A binder for this site on a STAS domain-containing protein from an unclassified Helicobacter has to satisfy two kinds of chemistry at once. The mostly helical surface offers leucine, isoleucine and phenylalanine side chains that favor burial, but among them lie glutamates, lysines and backbone groups that need polar partners if they are to give up water.

Target sequence: MAHIEISQTPKNEPFIRCVGKVKTDDEFLEFKEKIRPTIQALKNTNGDKTIFIFLIDSYPISLPMIGYLLKLKENDGLDLKLYTNSIKLFGFFQTLELNEKIEISIKNL

Starting nanobody sequence: EVQLVESGGGLVQAGGSLRLSCVASGIIIEKAILAWYRQPPGNERDWVATIARRHTLYADSVKGRFTVSRDNAKNTLYLQMNSLEPEDTATYYCWDLRYDIWGQGTLVTVSS

Backbone model:
Amino acid sequence: MAHIEISQTPKNEPFIRCVGKVKTDDEFLEFKEKIRPTIQALKNTNGDKTIFIFLIDSYPISLPMIGYLLKLKENDGLDLKLYTNSIKLFGFFQTLELNEKIEISIKNL
Amino acid sequence: EVQLVESGGGLVQAGGSLRLSCVASGIIIEKAILAWYRQPPGNERDWVATIARRHTLYADSVKGRFTVSRDNAKNTLYLQMNSLEPEDTATYYCWDLRYDIWGQGTLVTVSS
């Protein structure tokens, strides 16, 4: 199971670090439940809805996980910004053309 | 409301071909990221293929035999299955990545 750490940027924007893979349905449910309070609080905010998720060593990544990230951006209206240290994950996003929908950047540890 | 409805399943002999359809409503197929999955009897769902606007990805087990396509005018996704093997026996589902919506599935049985 991936290790999930939730913190804030200096501007008090939520910053989620997800270390490792989210491969199974149970692991995906656990990921969603771990970040759900942060997501709900952000959705209720009247203002800046910026949230960062750093996907660390998270390739391969399950399609349901990607779909959830897309839902956060497009359905829930969050300003979702992704980082990853994985060139393969970054390339996979480009293959699925998801970089046109969600901002994703390479970031080293 | 987003809905996906699969059809075209049936009984087919090994080596045969079959085309499955997935008719969508509430989404525009042309702009969607969609996938085909299959669930063999007594097993978990396995990924088969994913289609985005410009790219299609296939599981190794189906590469060269299965082709995904779409008809934007009919808002329909297709799975063309050729050189079918008994191991392809499964219920086939289409799935929308953005909405996490599944169709009801269509059964494909490949006899030897």
């Amino acid at each position: 199971m991936a290790h999930i750490e939730i913190s804030q940027t200096p501007k008090n924007e939520p910053f989620i670090r997800c270390v490792g893979k989210v491969k199974t349905d149970d692991e995906f449910l656990e990921f969603k439940e771990k970040i759900r309070p942060t997501i709900q609080a952000l959705k209720n905010t009247n203002g800046d809805k910026t949230i960062f998720i750093f996907l660390i060593d998270s390739y391969p990544i399950s399609l349901p996980m990607i779909g959830y990230l897309l839902k956060l951006k497009e359905n829930d209206g969050l300003d979702l910004k992704l980082y990853t240290n994985s060139i393969k994950l970054f390339g996979f996003f480009q293959t699925l053309e998801l970089n046109e929908k969600i901002e994703i950047s390479i970031k080293n540890l | 409301e987003v809905q996906l409805v699969e059809s075209g399943g049936g009984l087919v002999q090994a080596g045969g071909s079959l085309r499955l359809s997935c008719v969508a409503s509430g989404i525009i197929i042309e702009k969607a990221i969609l996938a085909w999955y299959r669930q063999p009897p007594g097993n978990e769902r396995d990924w088969v293929a994913t289609i985005a606007r410009r790219h299609t990805l296939y599981a190794d087990s189906v590469k060269g035999r299965f082709t995904v396509s779409r008809d934007n005018a009919k808002n329909t996704l297709y799975l063309q299955m050729n050189s079918l093997e008994p191991e392809d026996t499964a219920t086939y589902y289409c799935w929308d990545l953005r909405y996490d919506i599944w169709g009801q599935g269509t059964l494909v049985t490949v006899s030897s």

All structures and effects here are computational: a model's prediction of the interface, not an assay, decides each outcome. Each candidate is compared with the parent, the best design so far. Mutations are always in the binder, and numbering is sequential along each chain rather than by an antibody scheme.

## Candidate 1: H55R

H55R, in CDR2, ranks lower than the starting design. The parent's His55 rests on target Thr95 and hydrogen-bonds to its backbone and to target Glu97. Arginine might seem a natural partner for a glutamate, but the model cannot place this candidate reliably. The longer side chain may overshoot such nearby partners.

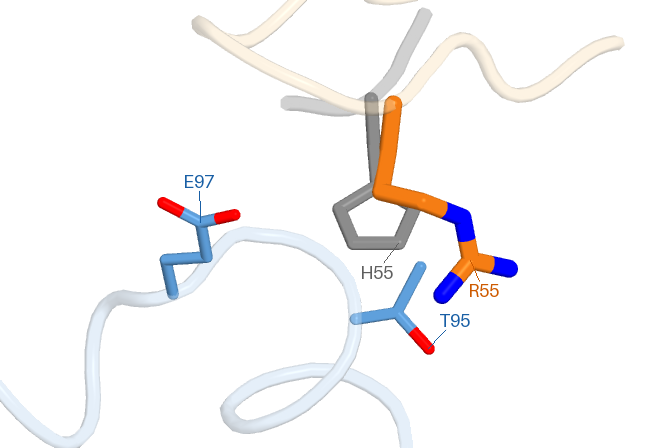
H55R beside target Thr95 and Glu97, with the old side chain gray, the new one orange and target residues blue. Dashes in these pictures mark polar contacts in a single prediction; only those that persist from model to model count as bonds in the text.

## Candidate 2: A52L

With A52L, predicted binding is much weaker. Ala52 in CDR2 lays its methyl group against target Leu96. Leucine offers more hydrophobic surface, yet no dependable binding arrangement emerges, which suggests there is little room for it.

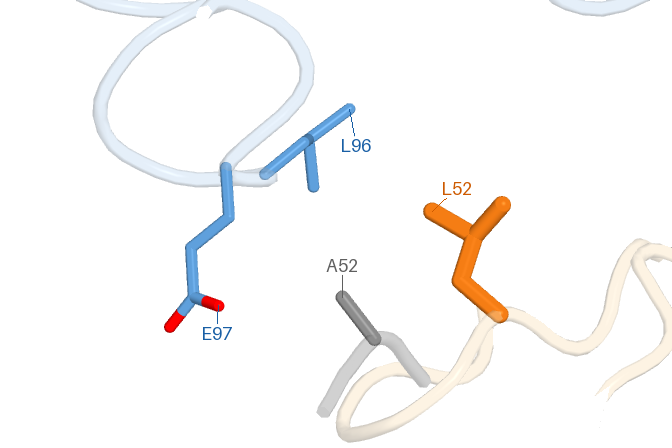
A52L near target Leu96 and Glu97.

## Candidate 3: T50G/R53N

The CDR2 pair T50G/R53N comes out far behind in the prediction. In the parent, Thr50 only grazes target Leu63 and Leu96, while Arg53 hydrogen-bonds through the backbone to target Glu97. The candidate's position on the target is uncertain. Glycine could loosen the loop, but the effects of the two mutations cannot be separated.

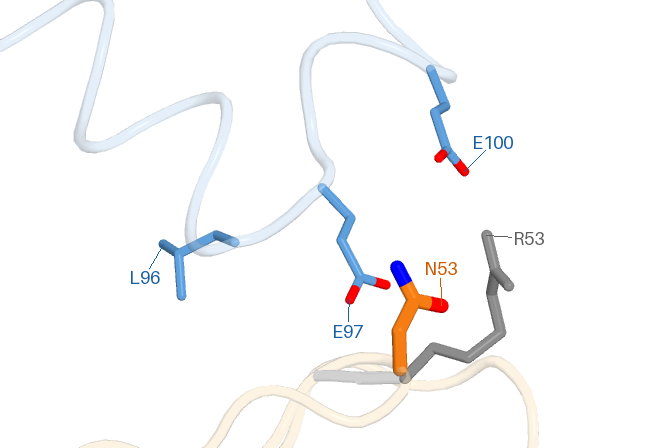
R53N overlaid on the parent's pose, with target Leu96, Glu97 and Glu100.

## Candidate 4: A52V

A52V is predicted to bind far more weakly. Valine is a smaller step from alanine than leucine is, but it branches right beside the backbone, and again the model finds no convincing complex. The contact between binder Ala52 and target Leu96 probably leaves no space even for this much bulk.

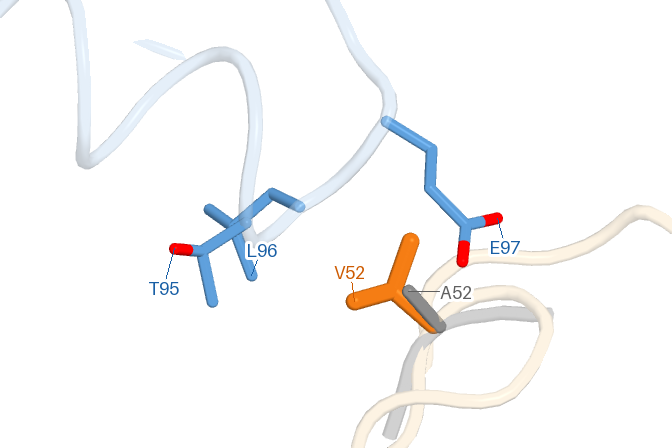
A52V overlaid on the parent's pose, with target Thr95, Leu96 and Glu97.

## Candidate 5: I33Y/L57I

For I33Y/L57I, the predicted effect is strongly positive, and this candidate becomes the parent. Ile33 in CDR1 packs only against target Leu98. Tyr33 reaches target Leu70, Leu96 and Lys101 and hydrogen-bonds to the target backbone at Leu96, Glu97 and Leu98. A ring tipped with a hydroxyl plausibly suits this meeting of nonpolar side chains and exposed backbone.

In CDR2, Ile57 keeps leucine's contact with target Phe92 and trades target Thr95 for Leu96. The binder's framework Trp47 also gains a contact with target Leu63. Because the mutations arrive together, this result credits neither one alone.

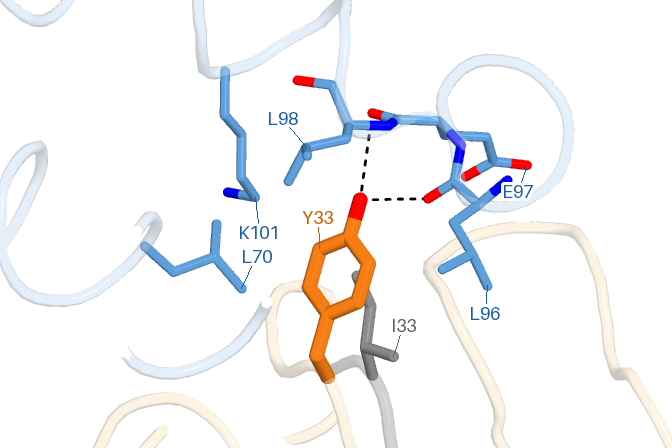
I33Y among target Leu70, Leu96, Glu97, Leu98 and Lys101.

## Candidate 6: Y99Q

Y99Q comes out behind in the prediction. At this CDR3 position, tyrosine and glutamine both merely brush target Asn75, and binder Tyr33 even gains packing on target Leu98. The contacts do not explain the decline.

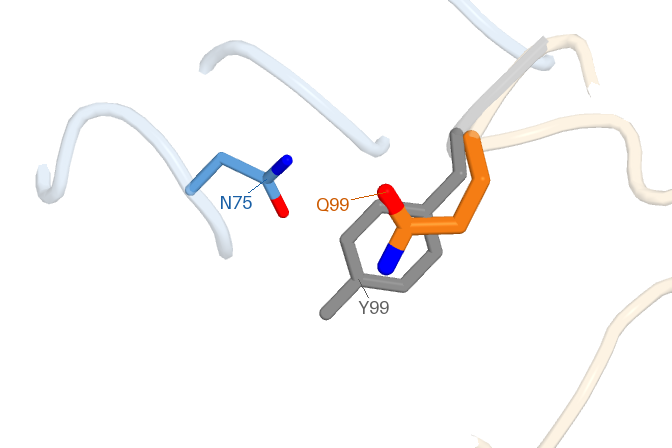
Y99Q near target Asn75.

## Candidate 7: L97M

Predicted binding is weaker with L97M. The binder's Leu97, in CDR3, lies against target Leu63, and methionine touches both Leu63 and Ile66. Wider contact brings no benefit here, perhaps because leucine's compact shape fits the helix better than a longer, flexible chain.

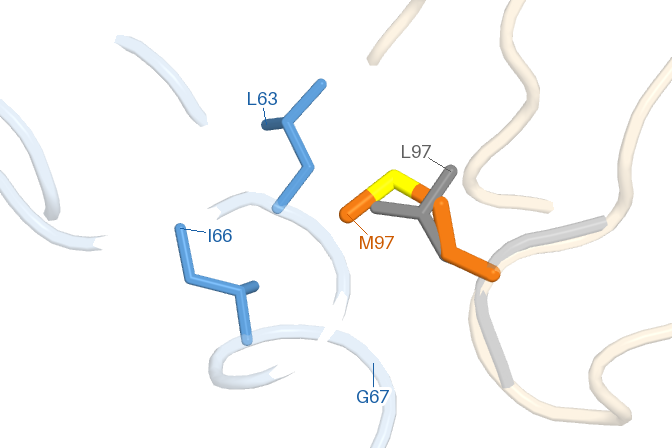
L97M beside target Leu63, Ile66 and Gly67.

## Candidate 8: R53Y

R53Y leaves the ranking essentially unchanged, and the parent stays. Binder Arg53 forms a salt bridge with target Glu100 in addition to its backbone hydrogen bond to target Glu97. Tyrosine keeps the backbone bond, gives up the salt bridge and packs against Glu97. The charge seems dispensable, as is often the case for ion pairs that compete with water.

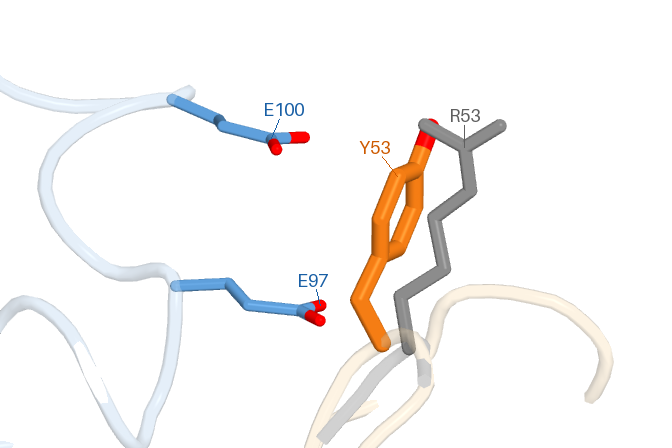
R53Y with target Glu97 and Glu100.

## Candidate 9: H55N

H55N is predicted to bind more tightly and is carried forward. In the current parent, His55 packs against target Glu97 and hydrogen-bonds to it. Asn55 keeps the packing, makes a backbone hydrogen bond to Glu97 and restores the bond to the target's Thr95 backbone seen in the starting design. Taken with H55R, this suggests that a short polar side chain best fits close against the target's main chain.

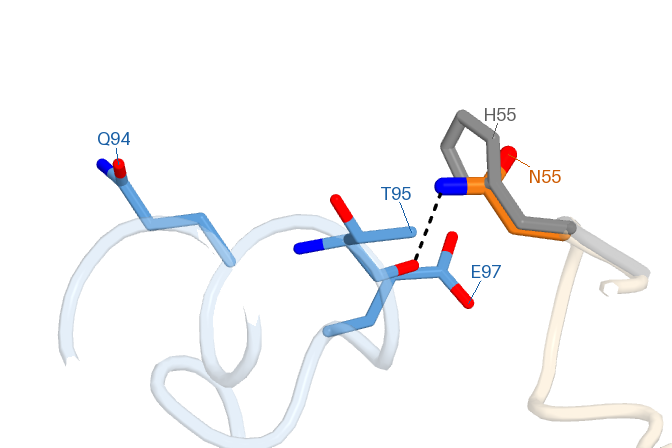
H55N beside target Gln94, Thr95 and Glu97.

## Candidate 10: Y33I/A52T

Y33I/A52T ranks much lower. Back at isoleucine, binder position 33 touches only target Leu98, losing the backbone hydrogen bonds and the packing on target Leu70, Leu96 and Lys101. Thr52 still meets target Leu96 and adds a hydrogen bond to target Glu97, but binder Asn55 loses its packing and backbone bond with that glutamate. Removing the tyrosine and crowding position 52 could each contribute.

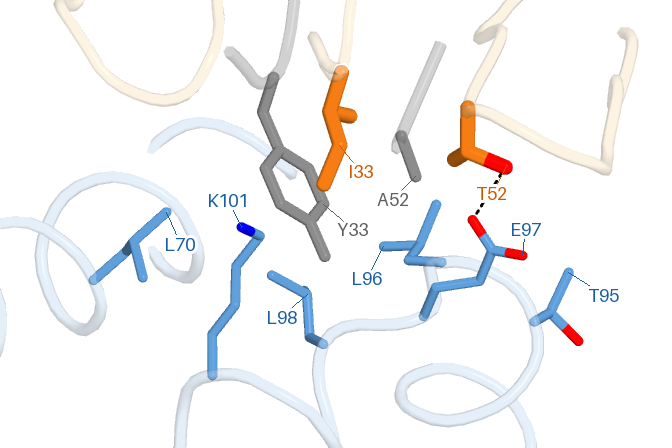
Y33I/A52T with target Leu70, Thr95, Leu96, Glu97, Leu98 and Lys101.

## Candidate 11: W95F

The predicted effect of W95F is strongly negative. Trp95 in CDR3 covers target Leu63 and Pro64, whereas phenylalanine makes no consistent contact with the target. Binder Tyr37 picks up target Leu63, and binder Thr50 picks up target Leu96, without making up the loss. Tryptophan's larger ring system is probably needed to reach this hydrophobic patch.

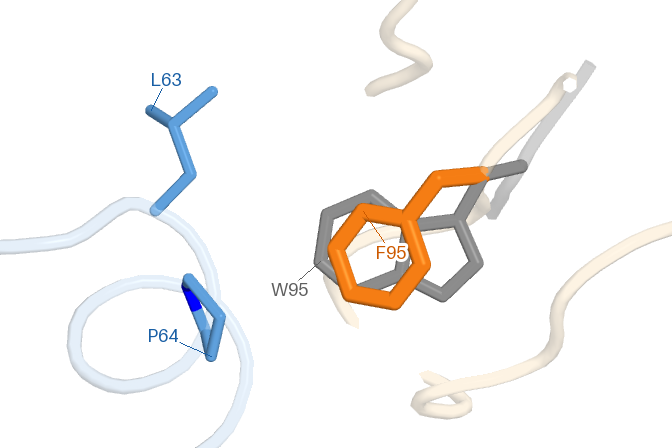
W95F next to target Leu63 and Pro64.

## Candidate 12: R98Y

R98Y comes out far behind in the prediction. The binder's Arg98, in CDR3, packs along target Leu70, Lys71, Glu74 and Asn75, forming a salt bridge with Glu74 and a hydrogen bond with Asn75. With tyrosine, the model cannot settle on a complex. A rigid, neutral ring likely cannot stand in for a long chain with a positive tip.

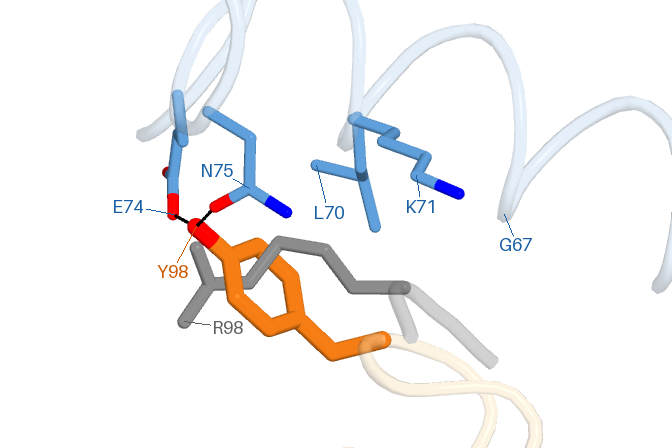
R98Y with target Gly67, Leu70, Lys71, Glu74 and Asn75.

## Candidate 13: Y33H

With Y33H, predicted binding is much weaker. Histidine keeps the hydrogen bond to the target's Leu96 backbone and packs on target Leu98 and Lys101. It loses tyrosine's packing on target Leu70 and Leu96 and the backbone bonds to target Glu97 and Leu98. This single mutation shows that position 33 matters in its own right, and suggests that a polar ring also needs tyrosine's reach.

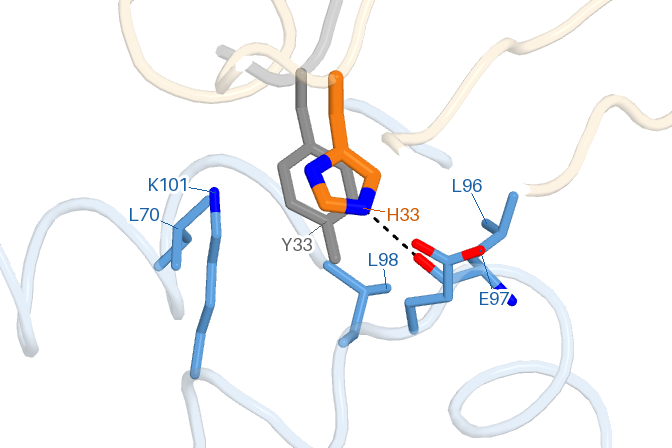
Y33H among target Leu70, Leu96, Glu97, Leu98 and Lys101.

## Candidate 14: A52D/R53F

A52D/R53F ranks far lower, and its placement on the target is unreliable. Aspartate puts a negative charge where alanine meets target Leu96, close to target Glu97, while phenylalanine removes the salt bridge to target Glu100. Since tyrosine is tolerated at binder position 53 and larger residues fare poorly at 52, the aspartate is the likelier cause, though it is not tested alone.

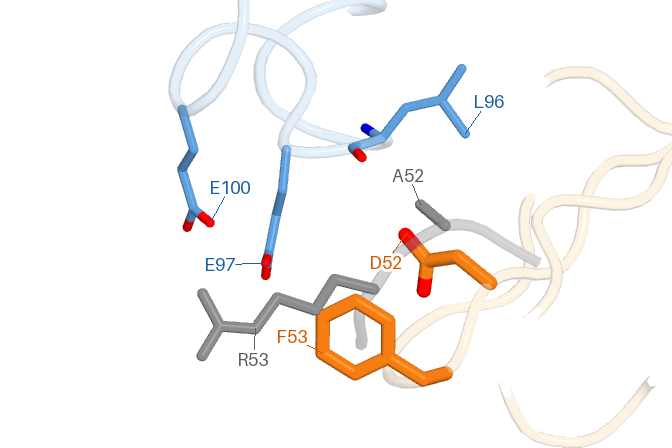
A52D/R53F near target Leu96, Glu97 and Glu100.

## Candidate 15: R53L

R53L comes out ahead in the prediction and becomes the parent. Leucine retains the backbone hydrogen bond to target Glu97 and replaces the salt bridge with packing on both Glu97 and Glu100. Glutamate has a nonpolar stem beneath its charge, and leucine may fit these stems better than tyrosine, which packs only on Glu97. The gain comes despite binder Tyr33 losing its bond to the target's Leu98 backbone and binder Thr50 losing contact with target Leu63.

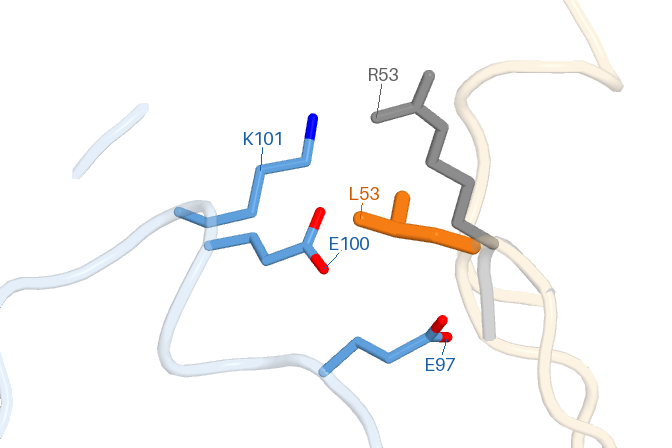
R53L beside target Glu97, Glu100 and Lys101.

## Candidate 16: R98D

R98D is predicted to bind much more weakly. Aspartate is too short to copy arginine's packing along the target helix, and it would bring a like charge toward target Glu74. No trustworthy complex is found. Together with R98Y, this points to a need for length and positive charge, without separating the two.

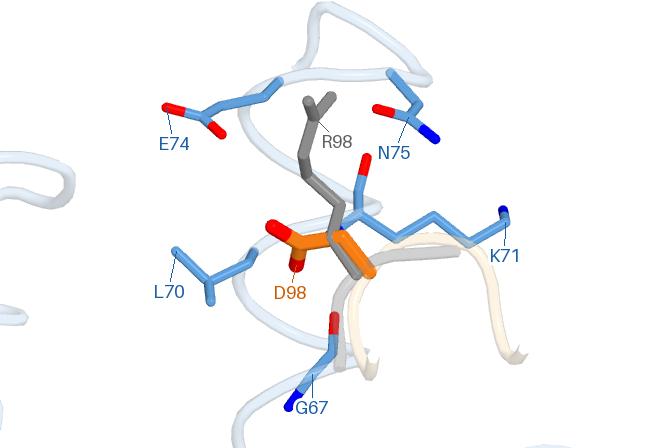
R98D overlaid on the parent's pose, with target Gly67, Leu70, Lys71, Glu74 and Asn75.

## Candidate 17: K31W/L97F

For K31W/L97F, the predicted effect is negative. In CDR1, lysine and tryptophan alike make only glancing contact with target Lys101. Binder Leu97 packs on target Ile66 in this parent, and phenylalanine extends that to target Leu63 and Gly67. As with L97M, broader contact accompanies a lower rank, but the contacts do not reveal why, and either mutation could be responsible.

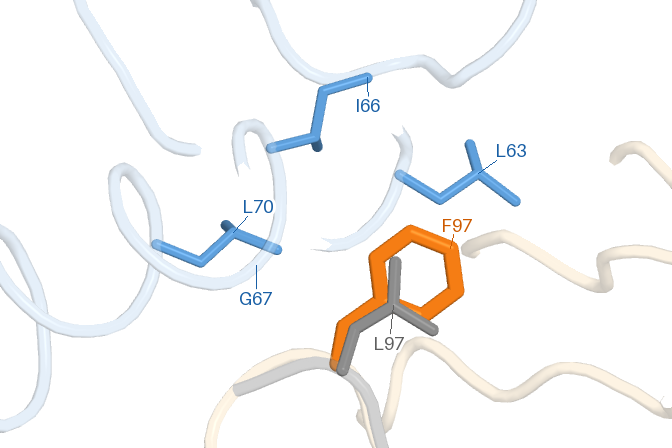
L97F against target Leu63, Ile66, Gly67 and Leu70.

## Candidate 18: I57E

I57E ranks lower than the parent. Binder Ile57 packs against target Phe92 and Leu96, while glutamate leaves both and touches target Thr95 instead. Binder Trp47 also loses target Leu63. A carboxylate is costly to strip of water, which probably keeps it off this nonpolar patch.

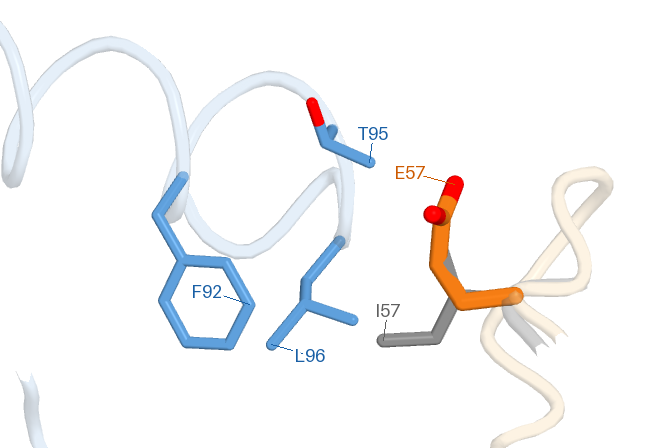
I57E near target Phe92, Thr95 and Leu96.

## The resulting design

The best design overall is candidate 15, carrying I33Y/R53L/H55N/L57I. It ranks far above the starting nanobody, and its interface is predicted with confidence.

Final sequence: EVQLVESGGGLVQAGGSLRLSCVASGIIIEKAYLAWYRQPPGNERDWVATIALRNTIYADSVKGRFTVSRDNAKNTLYLQMNSLEPEDTATYYCWDLRYDIWGQGTLVTVSS

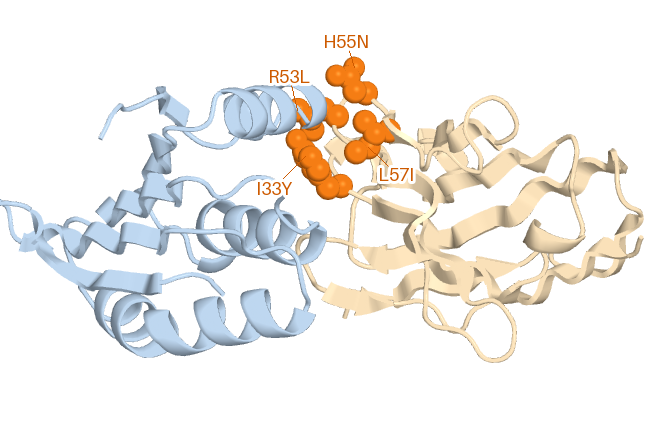
The whole final complex, with the target pale blue, the binder pale orange and side chains that differ from the start as orange spheres.

## What this target wants

The predictions favor tyrosine at binder position 33, packing on target Leu70, Leu96 and Lys101 while hydrogen-bonding to the target backbone at Leu96 and Glu97. In CDR3, they favor tryptophan at 95 over target Leu63 and Pro64, leucine at 97 against target Ile66, and arginine at 98 reaching target Glu74 and Asn75. Framework Trp47 adds cover for target Leu63.

In CDR2, binder residues 53 to 55 hold target Glu97 through backbone hydrogen bonds, and binder Arg54 forms salt bridges with target Glu97 and Glu100. Around it, the preferred side chains are a small alanine at 52, a nonpolar leucine at 53, a short polar asparagine at 55 and a hydrophobic residue such as isoleucine at 57, facing target Phe92 and Leu96.

The predictions argue against enlarging binder position 52, using smaller rings at 33 or 95, placing arginine at 55 or glutamate at 57, and replacing Arg98 with tyrosine or aspartate. They also favor keeping binder Tyr99 despite its marginal contact, and give no support to a longer or bulkier side chain at binder position 97.